The starting design is a minibinder of 89 residues, and its target is a lycopene cyclase family protein from Enterobacterales.

Target sequence: MSWDLILVGAGLANGLIAWRLKQRHPQMKILMLEQGASPGGNHTWSFHHHDLSAAQHQWIAPLVAHRWPGYQVIFPELMRDIDQPYYTVSAERFASQLREALGDALWLNCPVADVAPDSVRLADGATLRARAVIDGRGQRAMPGWRCAWQLFVGQEWR

Starting design: GIEVKIDGNTVEVTMTDPDTGEETTLIVDEDELFDPDAEDLDLQIKKLILKYGALVASMLGYTPELLASNIIEQSNKDGNILRFYFPKN

Predicted structure:
């Protein structure tokens, strides 16, 4: 078994998973495959201060490129609610952090033809083996597949 | 159904088998060990994927229903494949 985990696609969700796993479990053999020349695409992610716990803020902080302060509007006899700071994870900062964390384990310009339970077949025909595969290339229906984790969970967070 | 509770970086997942009604609870905390030589390596990887998948989904504002619709495992095969699709809001 060559890899513990292969992530197909370097989008925001896959990228956050891979980045954190690399920080916490550096002995895990993680490979990330991206068809384009850069990870993270062109999307930004913004969130308000209260959207994340203190613990989550701590591990997201290196990805934050911009912090936007809250403001307060004051009139006579009325104090407007203070808008909370919000933060932006830029595509550029995200890509930079992914490249740094994964190094040679981030393969760019690497389109994937097929995904199987224990393998990934690249567009050039090569087959890579893994104990687990996460396919993050976007929403699609797969006949005969079912999510191992099909959930109803209320938002316990916030 | 399935219930996810998040306390800091600790994730508790309770899964109910739709056919039998049996519940399985996995607790994965921040200090969960990863031993590349362990006999239960596949289980360790699955736990970590579920933990960080749940944390990431929570951070991105997805509900568990949306996460479940975007996570696919080949239940008809003995694989460790999970598919993540996080729709853009």

The binder lays its first helix across a largely hydrophobic target surface, with I49 against the target's L5 and I134, V56 against A13, L16 and I17, and M59 and L60 near W45. The binder's last strand runs beside the target's I134 and D135. Salt bridges join binder E30 to target R20 and R24, and binder D42 to target R131.

All structures and binding outcomes here come from computation, not experiment. Each design applies edits to the incumbent, the best binder so far.

## Design 1: L50V, E73D, Q74H

Binder L50 has no steady target contact, E73 grazes the target's A148, and Q74 rests on its W145. What do these edits do together?

Prediction: The design ranks about level, so the incumbent stays. The pose shifts and none of the new residues holds a contact, suggesting that the old contacts contribute little.

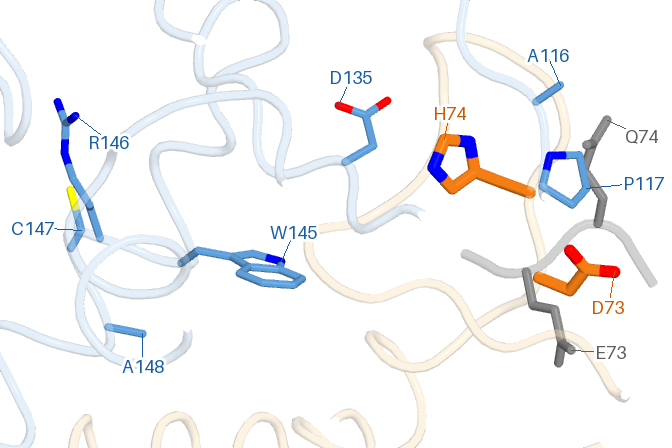
E73D and Q74H near target W145 and A148, with old side chains gray, new ones orange and target residues blue. Here and below, any dashes link polar atoms that lie close in one sampled model; the discussion ignores those that don't recur across predictions.

## Design 2: V4K, V56L, F84Y

Binder V4 makes no steady contact, V56 sits on target A13, L16 and I17, and F84 on target I17 and I134. How does this trio fare?

Prediction: It ranks far lower, and no reliable pose emerges. Extra bulk at 56 or a hydroxyl at 84 could disturb close hydrophobic packing, while lysine at 4 could upset the fold. The effects cannot be separated.

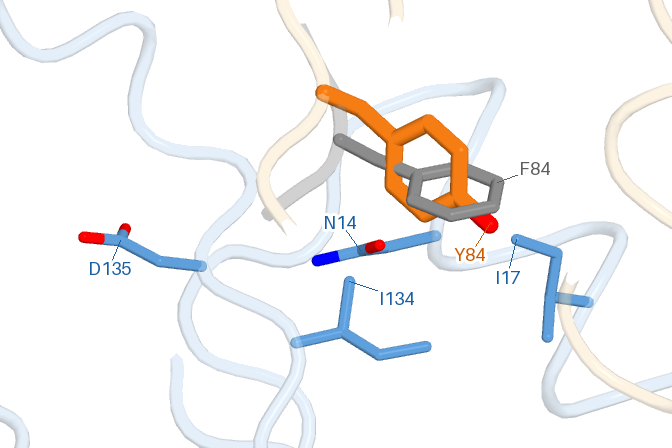
F84Y beside target N14, I17, I134 and D135.

## Design 3: I49Y, R83Q, K88L

Binder I49 touches target L5 and I134. R83 forms a salt bridge with target D135 and lies against M142 and W145, near the like-charged R137. K88 has no steady contact. What follows from replacing them?

Prediction: The design ranks far lower, with no trustworthy placement on the target. Crowding by tyrosine and removal of the salt bridge are both plausible causes.

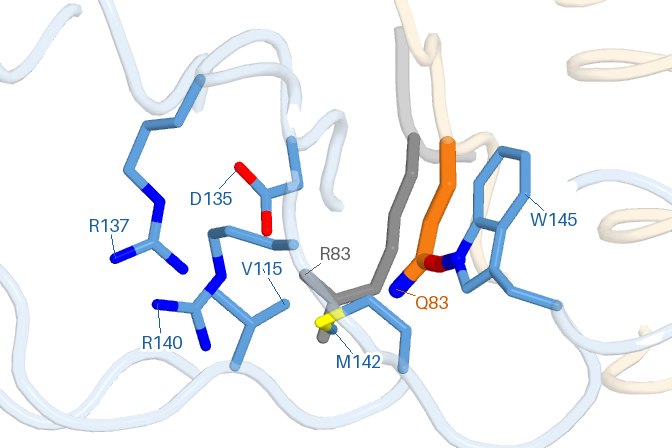
R83Q among target D135, R137, M142 and W145.

## Design 4: K51L

Binder K51 lies in the first helix without a steady target contact. Does leucine there matter?

Prediction: The design ranks higher, and K51L enters the incumbent. Leucine makes no steady contact either, but the pose shifts and binder Y52 reaches target I17. The benefit is probably indirect, perhaps through how the helix sits.

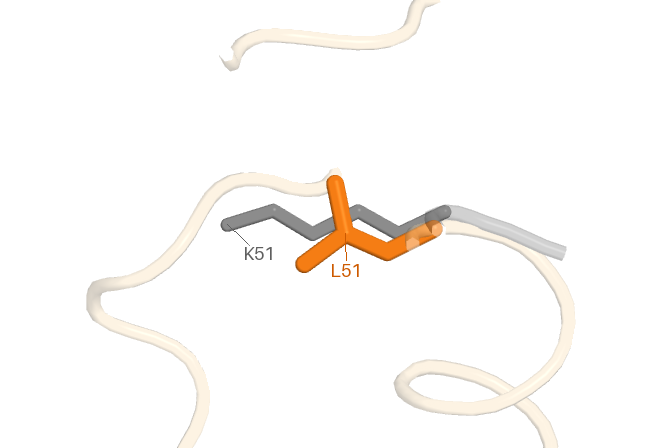
K51L, with no target residue close enough to draw.

## Design 5: Y52W, M59I, N80L

Binder Y52 lies on target I17, R20 and L21, and M59 nestles among target W45, L52, Q56, W59 and I60. N80 brushes target P117 and L151. How do the edits rank?

Prediction: Lower than the incumbent. Isoleucine keeps methionine's partners, tryptophan trades target I17 for R24 and W59, and leucine only skims G138. Binder E30 loses its salt bridge to R24, possibly displaced by the larger ring, though no edit is isolated.

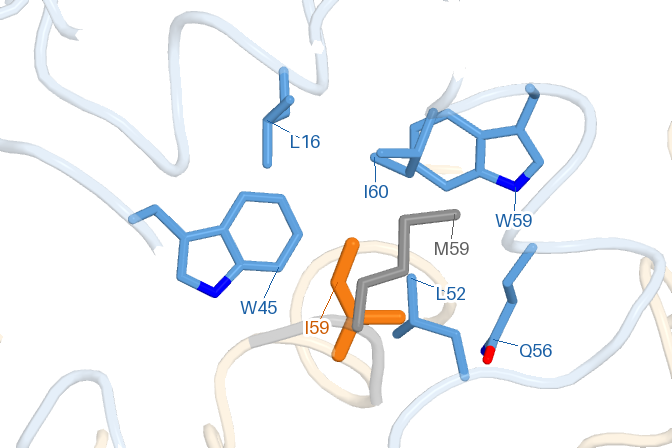
M59I among target W45, L52, Q56, W59 and I60.

## Design 6: F34I, F86K, N89G

Binder F34 covers target D4, H25, Q27 and M28, F86 touches target A13, and N89 has no steady contact. What happens with these replacements?

Prediction: The design ranks lower. Isoleucine retains only target Q27, lysine just brushes G138 and W149, and glycine makes no steady contact. Lost aromatic packing is a likely cost, at either site or both.

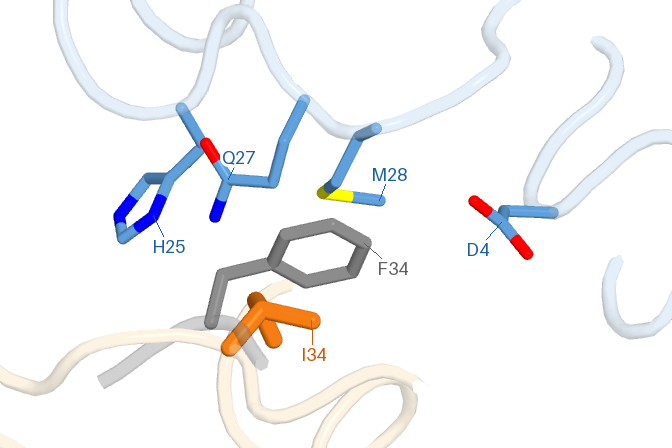
F34I beside target D4, H25, Q27 and M28.

## Design 7: P36Q

Binder P36, in a loop, lightly touches target Q27. What does glutamine do there?

Prediction: This design ranks lower. The light contact remains, but the pose shifts and binder E30 loses its backbone hydrogen bond to target R24, while other contacts come and go. Proline may matter mainly for shaping the loop.

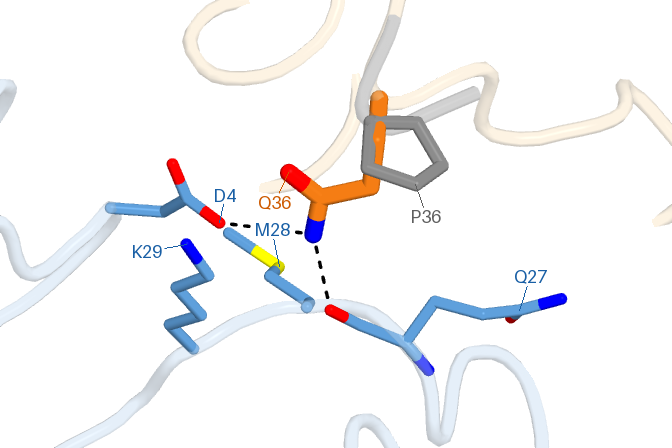
P36Q near target D4, Q27, M28 and K29.

## Design 8: P36G

What if the same proline, at the edge of target Q27, becomes glycine?

Prediction: The result ranks lower. Glycine holds no contact, and the pose moves much as before: binder D31 gains a salt bridge to target R24 as E30 loses its backbone bond. A looser loop is the likely explanation.

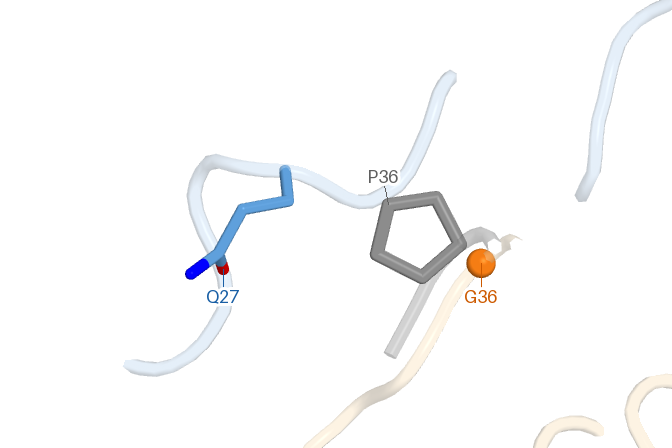
P36G next to target Q27.

## Design 9: V56Y

Binder V56 faces A13, L16 and I17 on a target helix. How does tyrosine compare?

Prediction: It ranks far lower. The ring touches only target L16, and binder L60 loses its hold on target A13 and L16. The site appears too tight for a large side chain, which also fits the result with V56L in design 2.

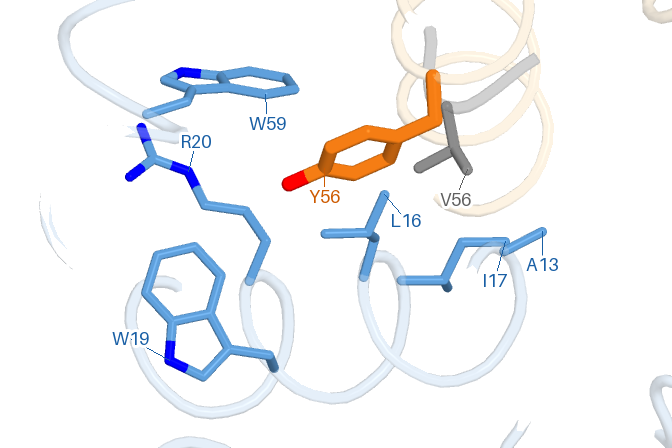
V56Y near target A13, L16, I17 and W59.

## Design 10: I49M

Binder I49 sits against target L5 and I134, both in strands. What does methionine change?

Prediction: The design ranks lower. Methionine keeps both partners and adds target A132, but the pose shifts. A longer side chain may nudge the helix out of place, so more contact need not mean a better fit.

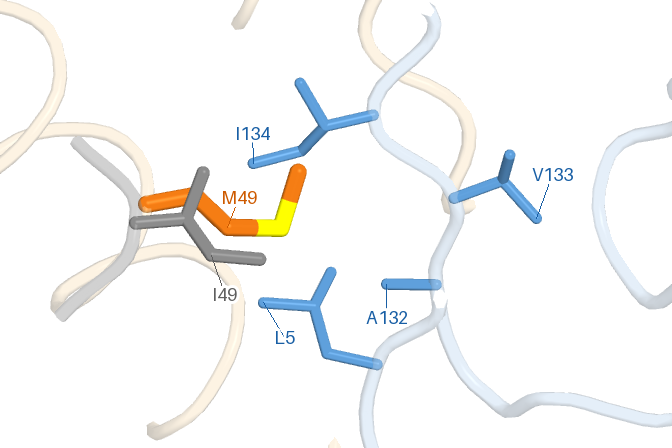
I49M against target L5, A132 and I134.

## Design 11: I72F

Binder I72, in a strand, only grazes target R146. What is the effect of phenylalanine?

Prediction: The design ranks higher and becomes the incumbent, carrying K51L and I72F. The ring has no steady target contact. In the shifted pose, binder L55 and V56 meet target W59 and binder Y62 meets target A13, though some other packing is lost. The edit may act by reshaping the binder.

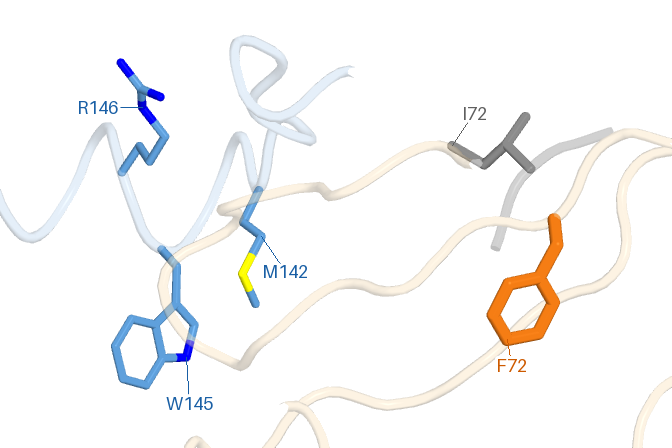
I72F near target M142, W145 and R146.

## Design 12: E65K

Binder E65 makes no steady contact with the target. Does reversing its charge matter?

Prediction: The ranking is essentially unchanged, and the edit is not kept. Lysine merely skims target W149 and Q150, so this position seems tolerant of either charge.

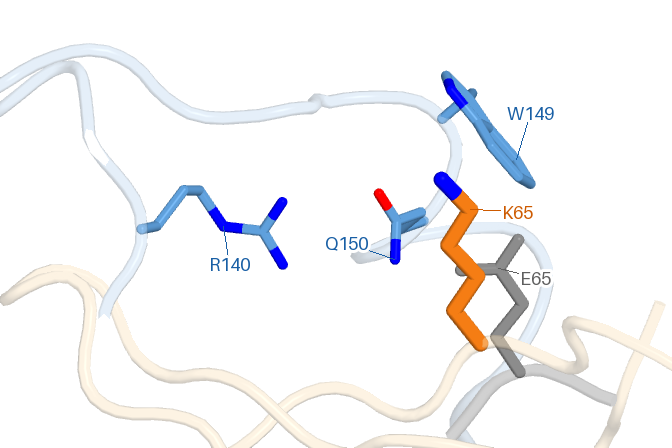
E65K near target R140, W149 and Q150.

## Design 13: P36L

Binder P36 still just brushes target Q27. How does leucine fare?

Prediction: The design ranks lower. Leucine presses more fully on Q27, but binder F34 loses target M28, and binder F84 loses target I17. With glutamine and glycine also ranking lower, proline's backbone constraint looks like the useful feature.

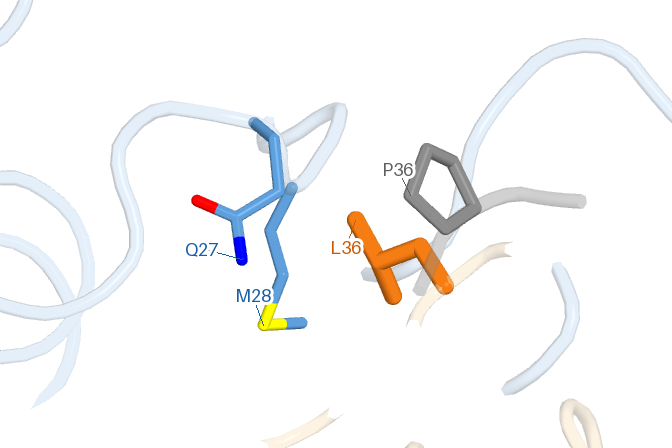
P36L beside target Q27 and M28.

## Design 14: F34P

Binder F34 rests on target H25, Q27 and M28. What does proline do here?

Prediction: This design ranks far lower. Proline makes only glancing contact with H25. The loop probably needs a broad side chain to cover this patch, consistent with design 6, and proline may also distort its backbone.

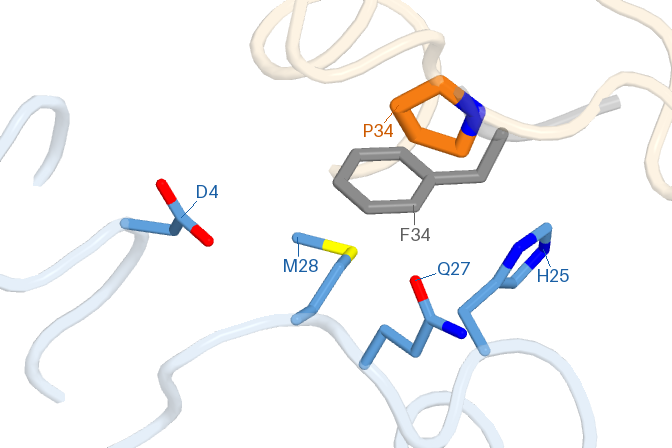
F34P near target D4, H25, Q27 and M28.

## Design 15: D42N, Y52F, F86K

Binder D42 forms a salt bridge with target R131, Y52 contacts target R20, L21, R24 and W59, and F86 touches target A132. Where does this combination land?

Prediction: It ranks far lower. The salt bridge becomes a neutral hydrogen bond, phenylalanine loses target W59, and lysine only brushes Q150. Each change could weaken predicted binding, and none is tested alone.

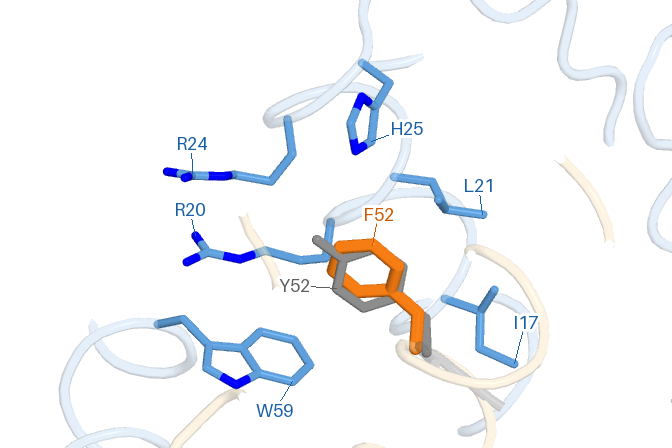
Y52F among target R20, L21, R24 and W59.

## Design 16: I49V, E65K, Q74L

Binder I49 touches target L5 and I134, while E65 and Q74 have no steady contacts in the incumbent. What do these edits bring?

Prediction: The design ranks higher, and all three edits join the incumbent. Valine keeps the same partners and the other two make no steady contact, so contacts do not explain the gain. E65K was neutral alone, which points toward I49V, Q74L or the combination.

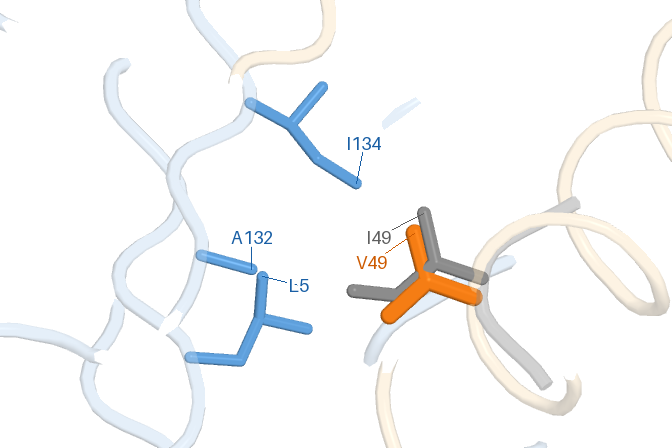
I49V against target L5, A132 and I134.

## Design 17: V49N

Binder V49 now lies against target L5 and I134. How does polar asparagine compare?

Prediction: The two rank about the same, and valine stays. Asparagine keeps L5 but loses I134. Given the methionine result, compact size may count for more here than hydrophobicity.

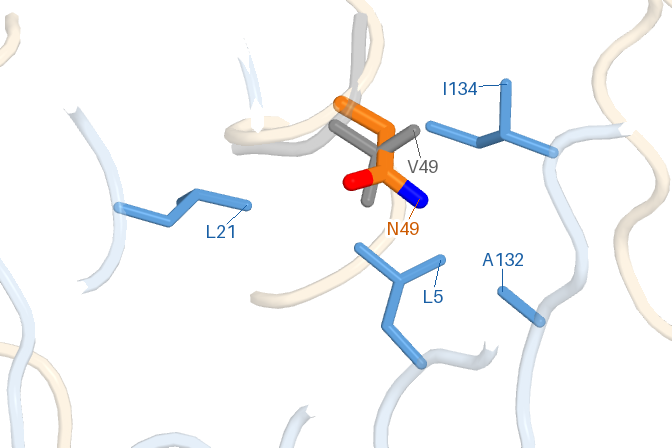
V49N near target L5, L21, A132 and I134.

## Design 18: L48P, L60I, L82R

Binder L48 touches target H25 and M28, L60 contacts target L12, A13, L16 and W45, and L82 sits on target A13, N14, I134 and G136. What happens when these leucines change?

Prediction: The design ranks far lower. Proline barely reaches the target, isoleucine loses L16, and arginine keeps only G136, hydrogen bonding to its backbone. A proline within the helix and a charge at a largely nonpolar site are both plausible causes.

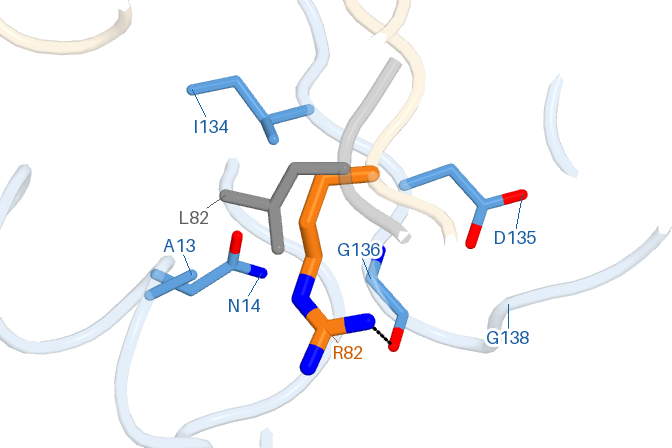
L82R near target A13, N14, I134 and G136, with the old binder laid onto the new pose.

## What the target wants

The best binder is design 16, carrying I49V, K51L, E65K, I72F and Q74L. It ranks far higher than the start, and its interface is predicted with confidence.

Final design: GIEVKIDGNTVEVTMTDPDTGEETTLIVDEDELFDPDAEDLDLQIKKLVLLYGALVASMLGYTPKLLASNIFELSNKDGNILRFYFPKN

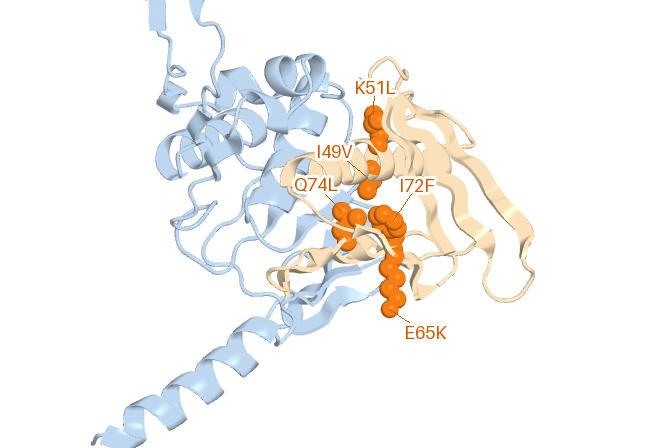
The whole final complex, with the target pale blue, the binder pale orange and side chains that differ from the start as orange spheres.

The predictions favor a closely fitted hydrophobic helix. That means compact side chains at binder 49, against target L5 and I134, and at binder 56, against target A13, L16 and I17. Binder L48, Y52, M59 and L60 complete this face, and L82 and F84 pack from the last strand, whose backbone hydrogen bonds to target V133, D135 and G138. These supporting residues were changed only in groups, so their individual importance is uncertain.

At the rim, the predictions favor an aromatic ring at binder 34 over target Q27 and M28, and proline at binder 36. The best design also keeps acidic residues at binder 30 and 42, facing target R20, R24 and R131. Leucine at 51 and phenylalanine at 72 each help without steady target contact, so positions off the interface deserve attention too.

The predictions argue against longer or bulkier side chains at 49 and 56, losing the ring at 34, and replacing P36. More tentatively, they disfavor proline in the helix and positive charge at 82 or 86.